Side-chain recognition at a helical face of a Thalassospira tail fiber assembly protein

A surface that mixes oily and charged groups poses a chemical problem: a binder must cover the hydrocarbon without stranding the charges away from water. The largely helical site on this tail fiber assembly protein from Thalassospira was such a surface, and the starting minibinder met it with two helices. All structures and binding outcomes here came from computation, and none was measured.

Target sequence: MFGWLKKKDRKQTAAFELYRAMVTQARQPDFYAKLGVPDTMEGRFDLILVHAFILFRRLKADDGDRDLAQHIFDVMFADLDQNMREMGIGDVGILKRIRKMSESYHGRIVAYEEGVQSGAAELAAALDRNLFADCEVSNEQLMAMVGYIHDALTGLENQTILQMQNGAVHFPDVPDVAVSAPQ

Starting binder: SLDKKLFAFVRRKLLPDLFEALMDIIDKSGSSIKEANKLFEEVMDKFEKEYKEVEKEFLKEYGN

Backbone model:
Amino acid sequence: MFGWLKKKDRKQTAAFELYRAMVTQARQPDFYAKLGVPDTMEGRFDLILVHAFILFRRLKADDGDRDLAQHIFDVMFADLDQNMREMGIGDVGILKRIRKMSESYHGRIVAYEEGVQSGAAELAAALDRNLFADCEVSNEQLMAMVGYIHDALTGLENQTILQMQNGAVHFPDVPDVAVSAPQ
Amino acid sequence: SLDKKLFAFVRRKLLPDLFEALMDIIDKSGSSIKEANKLFEEVMDKFEKEYKEVEKEFLKEYGN
């Protein structure tokens, strides 16, 4: 197949760039230093899944691009599987890794969608049992993460599908955490 | 390699169906999310059956 038929798929290129933007945002130090996200493989994985949920929700909208979302998912799935293999997390077969990852995606998407629909308290509960599992974070840190997700969802509604089809997306800054009154 | 072929099968046969099942959850609530969860389980059950058959075929080709 010659050059005109082998040109790089623009949608695959955009999907890769959007995935990189998600990962770059999920690696912002203030998520870990200020909001208390665990700086572990699991915490980094879960924070990427939070951003994927936000972006997929935007791309599923009536003015969205479901095919672009599919390409992002494929990039993400391959990258996270590669990371699991490179870190030597279990010497398990492909089927077990794929099942575990698929169940993790499913569980997180269910929890975050139920939280987004039910309100801040339910979303906080979903974050507490997933992103912040087995760690102690303040209510102020937890609510800062809730506020971040709400702002990101609103922010993406104001961004065009055309810009995303060109590989560009913007997420909000990591918020400051409200200071509790002295007791 | 065997792993490379099996992962190519995963990308071709699972990921479209898995992604659709996951996207079906978004904007769902109540009984609708229950139906979406059932779709996810059906996708995973079907995939695992097909994967095991393809793996058995590949092992005959490479493992003998």
């Amino acid at each position: 197949m010659f050059g005109w038929l082998k040109k790089k798929d623009r949608k695959q290129t955009a999907a890769f760039e959007l995935y990189r933007a998600m990962v770059t945002q999920a690696r912002q130090p203030d998520f870990y230093a200020k909001l208390g996200v665990p700086d572990t493989m699991e915490g980094r994985f879960d924070l990427i899944l939070v951003h994927a949920f936000i972006l997929f929700r935007r791309l599923k909208a009536d003015d969205g691009d479901r095919d672009l979302a599919q390409h992002i998912f494929d990039v993400m799935f391959a990258d996270l599987d590669q990371n699991m293999r490179e870190m030597g997390i279990g010497d398990v077969g492909i089927l077990k890794r794929i099942r575990k990852m698929s169940e993790s995606y499913h569980g997180r998407i269910v929890a975050y969608e139920e939280g987004v629909q039910s309100g801040a308290a339910e979303l906080a509960a979903a974050l507490d049992r997933n992103l912040f599992a087995d760690c102690e974070v303040s209510n102020e840190q937890l609510m800062a993460m809730v506020g971040y997700i709400h702002d990101a969802l609103t922010g993406l509604e104001n961004q065009t599908i055309l810009q995303m089809q060109n590989g560009a997306v913007h997420f909000p800054d990591v918020p400051d955490v409200a200071v509790s009154a002295p007791q | 390699s065997l792993d490379k072929k099996l992962f190519a099968f995963v990308r071709r046969k699972l990921l479209p169906d898995l992604f659709e099942a996951l996207m079906d959850i978004i904007d769902k609530s109540g009984s609708s999310i229950k139906e979406a969860n059932k779709l996810f389980e059906e996708v995973m059950d079907k995939f695992e059956k097909e994967y095991k058959e393809v793996e058995k075929e590949f092992l005959k080709e490479y493992g003998n």

Every swap was made in the binder, on the running best. Residues numbered up to 51 below are the binder's, and higher numbers are the target's.

(1) Phe7Tyr + Leu18Arg + Leu22Ala altered three residues of the first helix. Phe7 had touched the target's Phe77, Asp81 and Ile98, and both leucines had lain against Phe73. For this variant, predicted affinity declined steeply. No reliable pose emerged, perhaps because a charge and a truncation together spoiled the cover over Phe73.

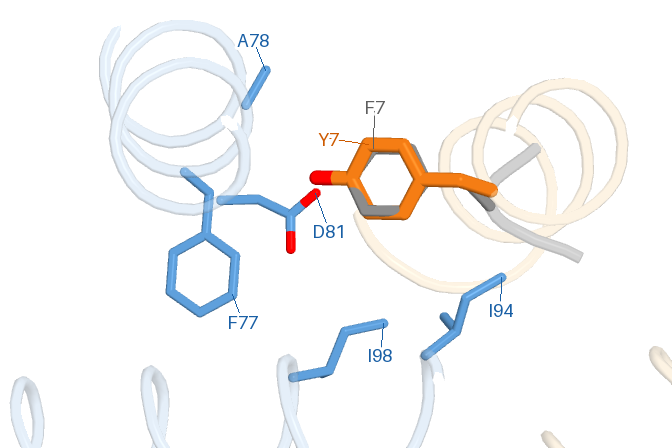
Phe7Tyr near Phe77, Asp81 and Ile98, with the old side chain gray, the new one orange and target residues blue. These views use one predicted model apiece and draw its polar contacts as dashes; the discussion ignores those that don't recur across predictions.

(2) Lys28Arg + Tyr51Arg replaced a lysine with a backbone hydrogen bond to Gln117 and a tyrosine resting on Ile94 and Leu95. What the pair did was reduce modelled binding. Arg28 only grazed the target, and Arg51 kept Leu95 alone, probably a poor substitute for a ring on this aliphatic patch.

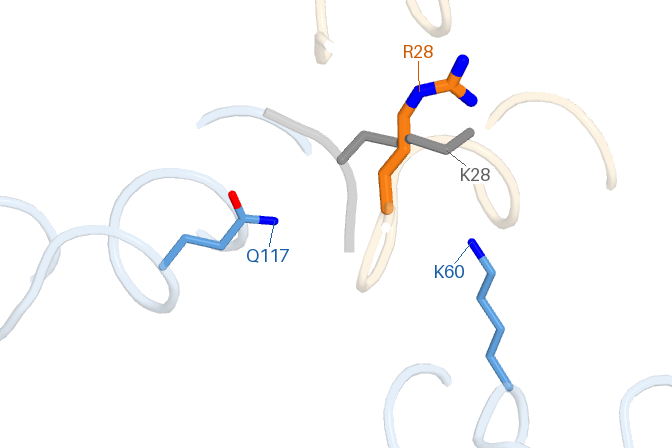
Lys28Arg with the target's Lys60 and Gln117.

(3) Leu6Trp + Tyr51Trp enlarged two residues that touched Ile94. The swaps left the design an equally good binder in prediction. Trp6 reached Asp81, Arg85 and Ile98 as well, and Trp51 kept both of the tyrosine's partners. There seemed to be room for larger rings, but no net reward.

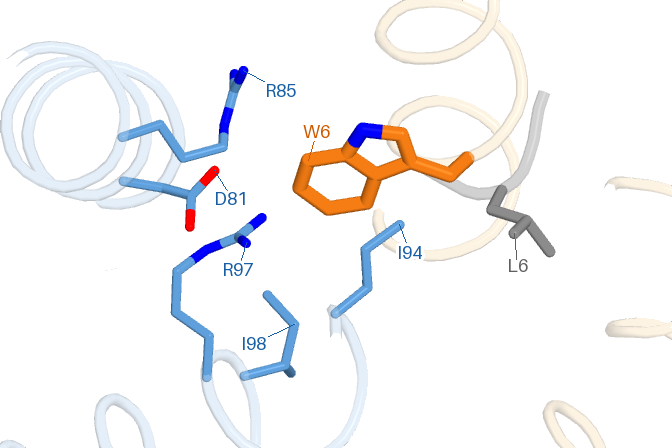
Leu6Trp with Asp81, Arg85, Ile94, Arg97 and Ile98.

(4) Ile33Ala + Tyr51Glu changed the second helix where it met Glu114 and the Ile94–Leu95 patch. Per the model, binding moved far downward relative to the running best. Ala33 scarcely reached Glu114, and Glu51 lost Ile94. Either the shortened side chain or a carboxylate beside hydrocarbon could have been responsible.

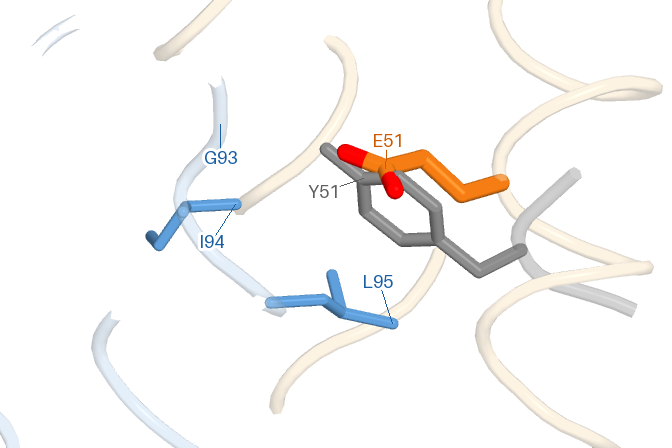
Tyr51Glu with Gly93, Ile94 and Leu95.

(5) Arg11Gln + Phe19Leu replaced an arginine with no steady partner and a ring touching Phe56, Ala69, Gln70 and Phe73. After these swaps, predicted affinity was higher, and the variant became the running best. Gln11 brushed Ala78, Leu19 kept all but Phe56, and the Leu15 backbone gained a hydrogen bond to Gln70. The helix may have seated better, though neither swap could be credited alone.

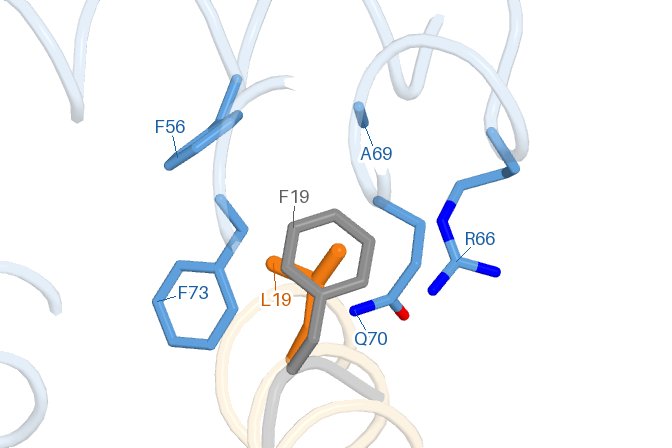
Phe19Leu with Phe56, Arg66, Ala69, Gln70 and Phe73.

(6) Asp3Ala + Phe7Tyr altered an aspartate against Ile94 and a ring among Phe77, Ala78, Asp81 and Ile98. For this variant, computed affinity held steady. Ala3 made little contact, while Tyr7 hydrogen-bonded to Asp81, Arg85 and Arg97 but left Phe77 and Ile98. Polar gains apparently offset lost packing, which suggested that the leucine swaps had caused the drop in variant 1.

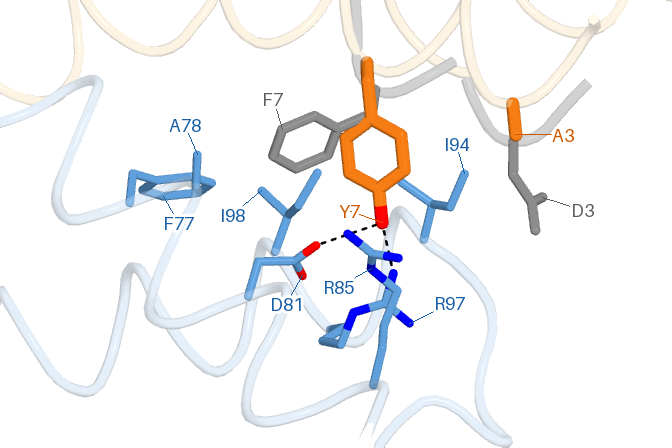
Phe7Tyr and Asp3Ala with Phe77, Asp81, Arg85, Ile94, Arg97 and Ile98.

(7) Met23Phe + Tyr51Pro replaced a methionine against Phe56, Lys60 and Arg66, and the tyrosine over Ile94 and Leu95. Their effect was to cut predicted binding sharply. Phe23 added Leu59 and Ala69, but Pro51 hardly met Leu95. Proline lacks a backbone NH and may have disturbed the helix as well as uncovering the patch.

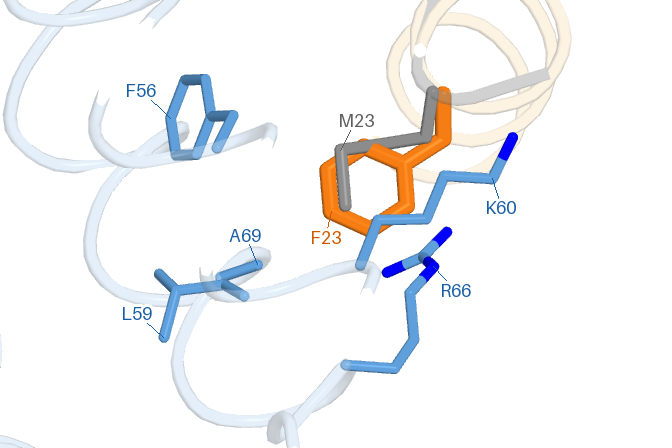
Met23Phe with Phe56, Leu59, Lys60, Arg66 and Ala69.

(8) Asp3Glu + Ile26Trp enlarged the acid beside Ile94 and an isoleucine touching Phe56, Arg57 and Lys60. The swaps left the design a stronger binder in the model, and both were carried forward. Glu3 formed salt bridges with Arg85 and Arg97. Trp26 added Phe53, Ile109 and a hydrogen bond to Glu113, plausibly because indole combines a broad face with a donor NH. Either swap could have helped.

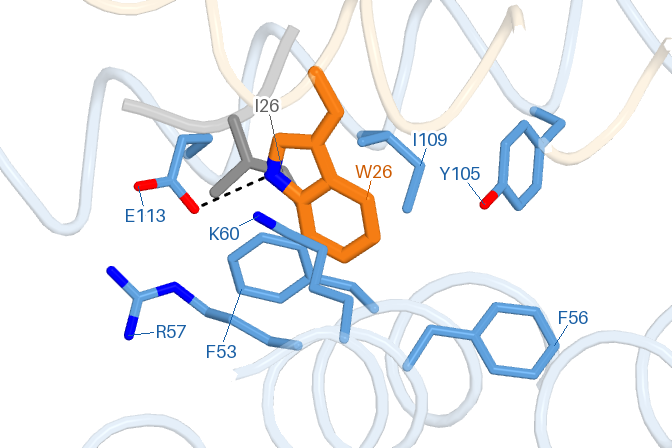
Ile26Trp with Phe53, Phe56, Arg57, Lys60, Ile109 and Glu113, the old binder laid onto the new pose.

(9) Glu3Asp + Ile33Glu changed the acid bridging Arg85 and Arg97 and an isoleucine on Val110 and Glu114. Modelled binding moved neither up nor down. Asp3 kept both bridges, hinting that Trp26 had mattered more in variant 8. Glu33 retained Val110 and sat near the like charge of Glu114 without evident cost.

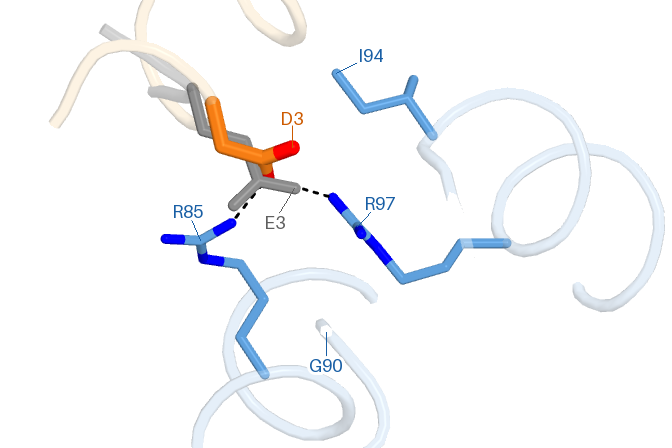
Glu3Asp with Arg85, Gly90, Ile94 and Arg97.

(10) Leu15Phe + Leu22Phe + Met23Asp altered three neighbors on the first helix. Leu15 had only skimmed the target around Phe73 and Phe77, Leu22 had touched Phe73 and Tyr105, and Met23 had lain on Phe56, Lys60 and Arg66. Afterward, predicted affinity was higher, giving a new running best. Phe15 settled against Phe73, Asp74, Phe77 and Ile98, Phe22 added Ser102, and Asp23 paired with Lys60 and Arg66. Trp26 shifted toward Val110 and Gln117. Fuller aromatic packing and matched charges were both plausible causes.

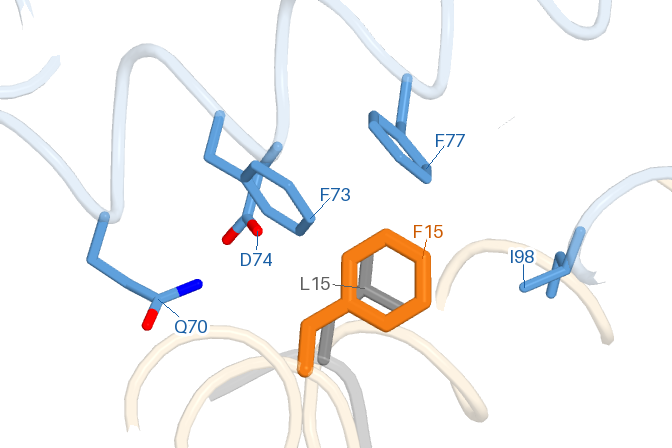
Leu15Phe with Gln70, Phe73, Asp74, Phe77 and Ile98.

(11) Asp23Gln + Trp26Pro replaced the acid between Lys60 and Arg66 and the indole on Val110, Glu113, Glu114 and Gln117. For this variant, computed affinity declined severely. Gln23 hydrogen-bonded to Arg66 but had no charge to pair, and Pro26 only grazed Gln117. Phe7 also lost packing, so the proline may have unsettled the whole helix.

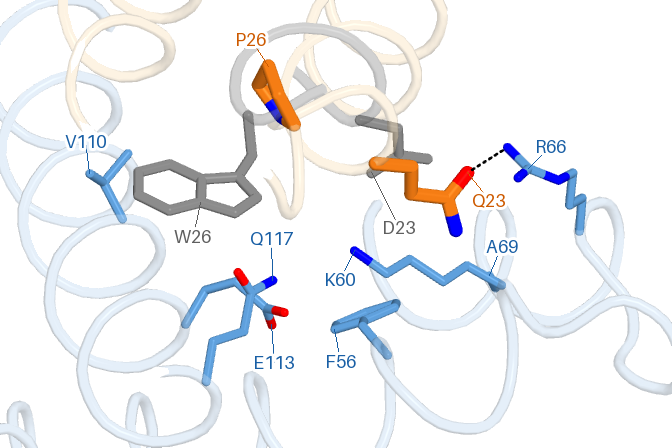
Asp23Gln and Trp26Pro with Lys60, Arg66, Val110, Glu113 and Gln117.

(12) Lys4Gln + Leu19Phe changed a lysine near the like-charged Arg85 and a leucine on Gln70 and Phe73. What they did was leave predicted binding about as it was. Gln4 made only marginal contact, and Phe19 regained Ala69. Position 19 appeared to accept either hydrophobic residue.

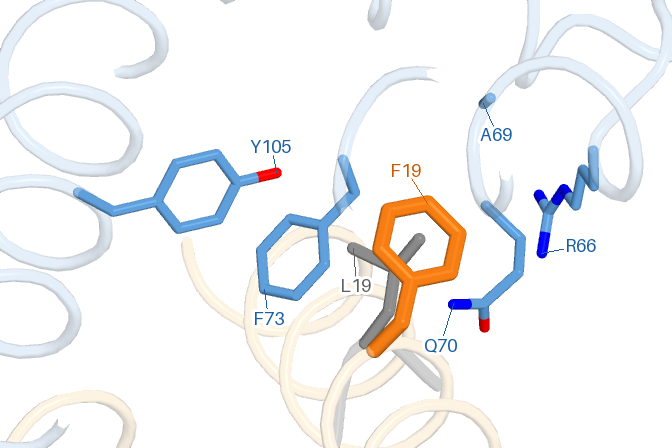
Leu19Phe with Arg66, Ala69, Gln70, Phe73 and Tyr105.

(13) Phe15His + Asp23Tyr replaced the ring against Phe73, Asp74, Phe77 and Ile98 and the acid paired with Lys60 and Arg66. This left the design a much weaker binder in prediction. His15 hydrogen-bonded to Asp74 but lost Ile98, and Tyr23 touched both basic residues without salt bridges. Nonpolar cover and charge pairing probably both suffered.

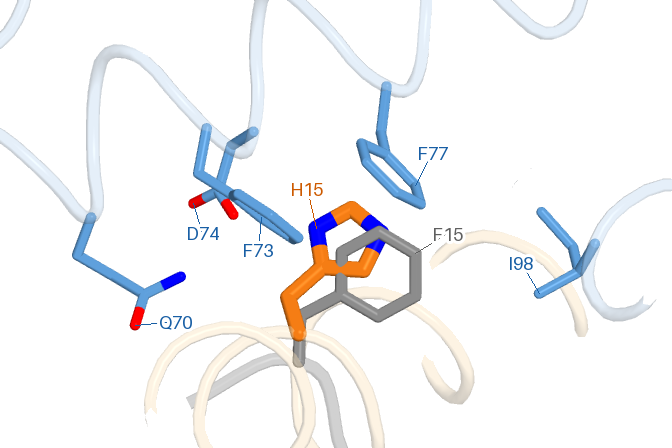
Phe15His with Gln70, Phe73, Asp74, Phe77 and Ile98.

(14) Ile25Val + Phe47Leu + Glu48Asp shortened three side chains. Ile25 had touched His106, Phe47 had covered Leu95 and Ile98, and Glu48 had rested on Leu95. Per the model, binding moved steeply downward. Val25 shifted to Ile109 and Glu113, Leu47 lost Ile98, and Asp48 traded Leu95 for a salt bridge with Arg99. The bridge seemingly could not repay the thinner packing.

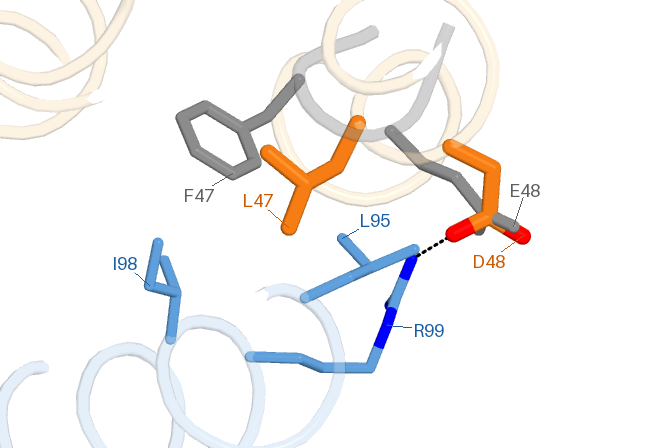
Phe47Leu and Glu48Asp with Leu95, Ile98 and Arg99.

(15) Trp26Asp + Glu48Met exchanged the indole that hydrogen-bonded to Gln117 and the glutamate on Leu95. After the swaps, expected affinity was lower. Met48 kept Leu95, whereas Asp26 made only faint contact with Ile109 and Val110. A small acid was probably ill suited to a surface bearing Glu113 and Glu114.

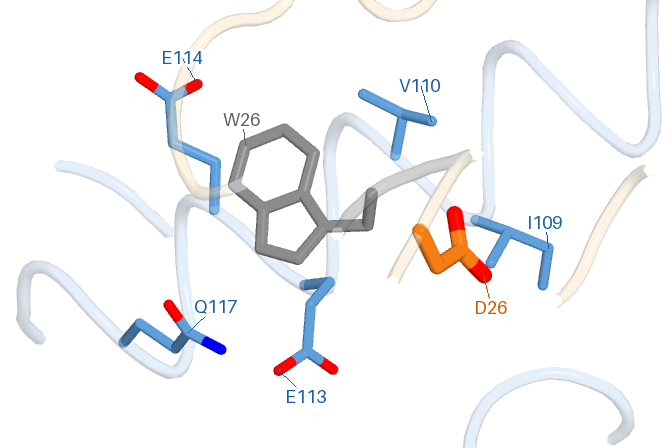
Trp26Asp with Ile109, Val110, Glu113, Glu114 and Gln117.

(16) Leu6Trp + Phe22Leu altered a leucine on Ile94 and a ring against Phe73, Ser102 and Tyr105. For this variant, predicted affinity declined. Trp6 still touched just Ile94, and Leu22 kept only Tyr105. Because Trp6 had been tolerated in variant 3, although in another background, losing Phe22 was the likelier cause.

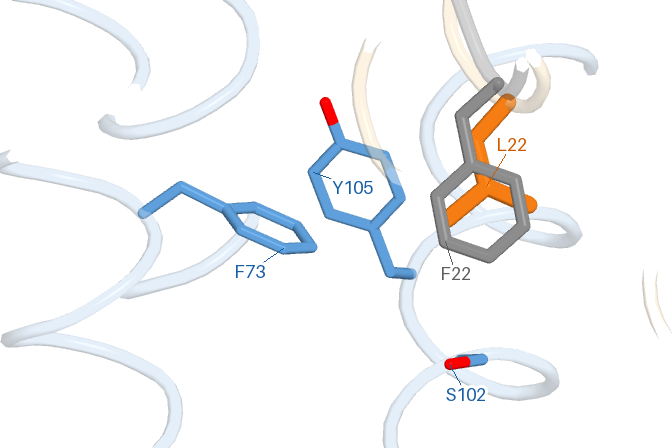
Phe22Leu with Phe73, Ser102 and Tyr105.

(17) Phe15His + Met44Leu replaced the ring beside Phe73 and Phe77 and a methionine on Arg99 and Ser102. Together they reduced modelled binding greatly. His15 kept only a hydrogen bond to Asp74, and Leu44 exchanged Ser102 for Glu103. Both His15 variants had fared poorly, suggesting that a polar ring could not stand in for phenylalanine, though neither tested it alone.

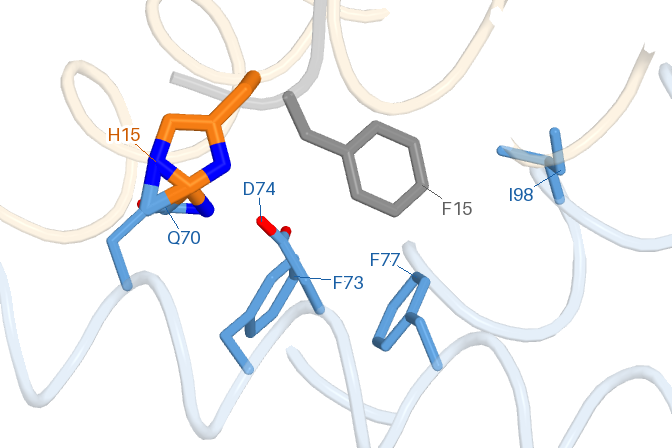
Phe15His with the target's Gln70, Phe73, Asp74, Phe77 and Ile98.

The best design overall was variant 10, carrying Asp3Glu + Arg11Gln + Leu15Phe + Phe19Leu + Leu22Phe + Met23Asp + Ile26Trp. It was predicted to bind far better than the start, with a confidently modelled interface.

Final binder: SLEKKLFAFVQRKLFPDLLEAFDDIWDKSGSSIKEANKLFEEVMDKFEKEYKEVEKEFLKEYGN

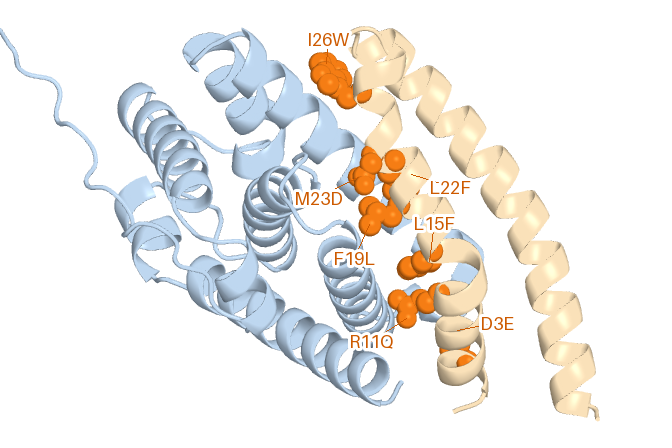
The final complex, with the target pale blue, the binder pale orange and side chains that differ from the start as orange spheres.

Since swaps always came in groups, preferences at single positions remained inferences. The predictions favored a nonpolar core over the target's Phe73, Phe77, Ile98 and Tyr105, with phenylalanine at binder positions 15 and 22, an aromatic ring at 7, and leucine or phenylalanine at 19. They also favored rings at 47 and 51 to cover Ile94, Leu95 and Ile98. At the rim, they favored tryptophan at 26 and an acid at 23 facing Lys60 and Arg66, while positions 3, 4 and 6 appeared permissive. They counseled against proline in either helix, histidine at 15, charges at 18, 26 or 51, and shortening the side chains that covered the target's hydrophobic patches.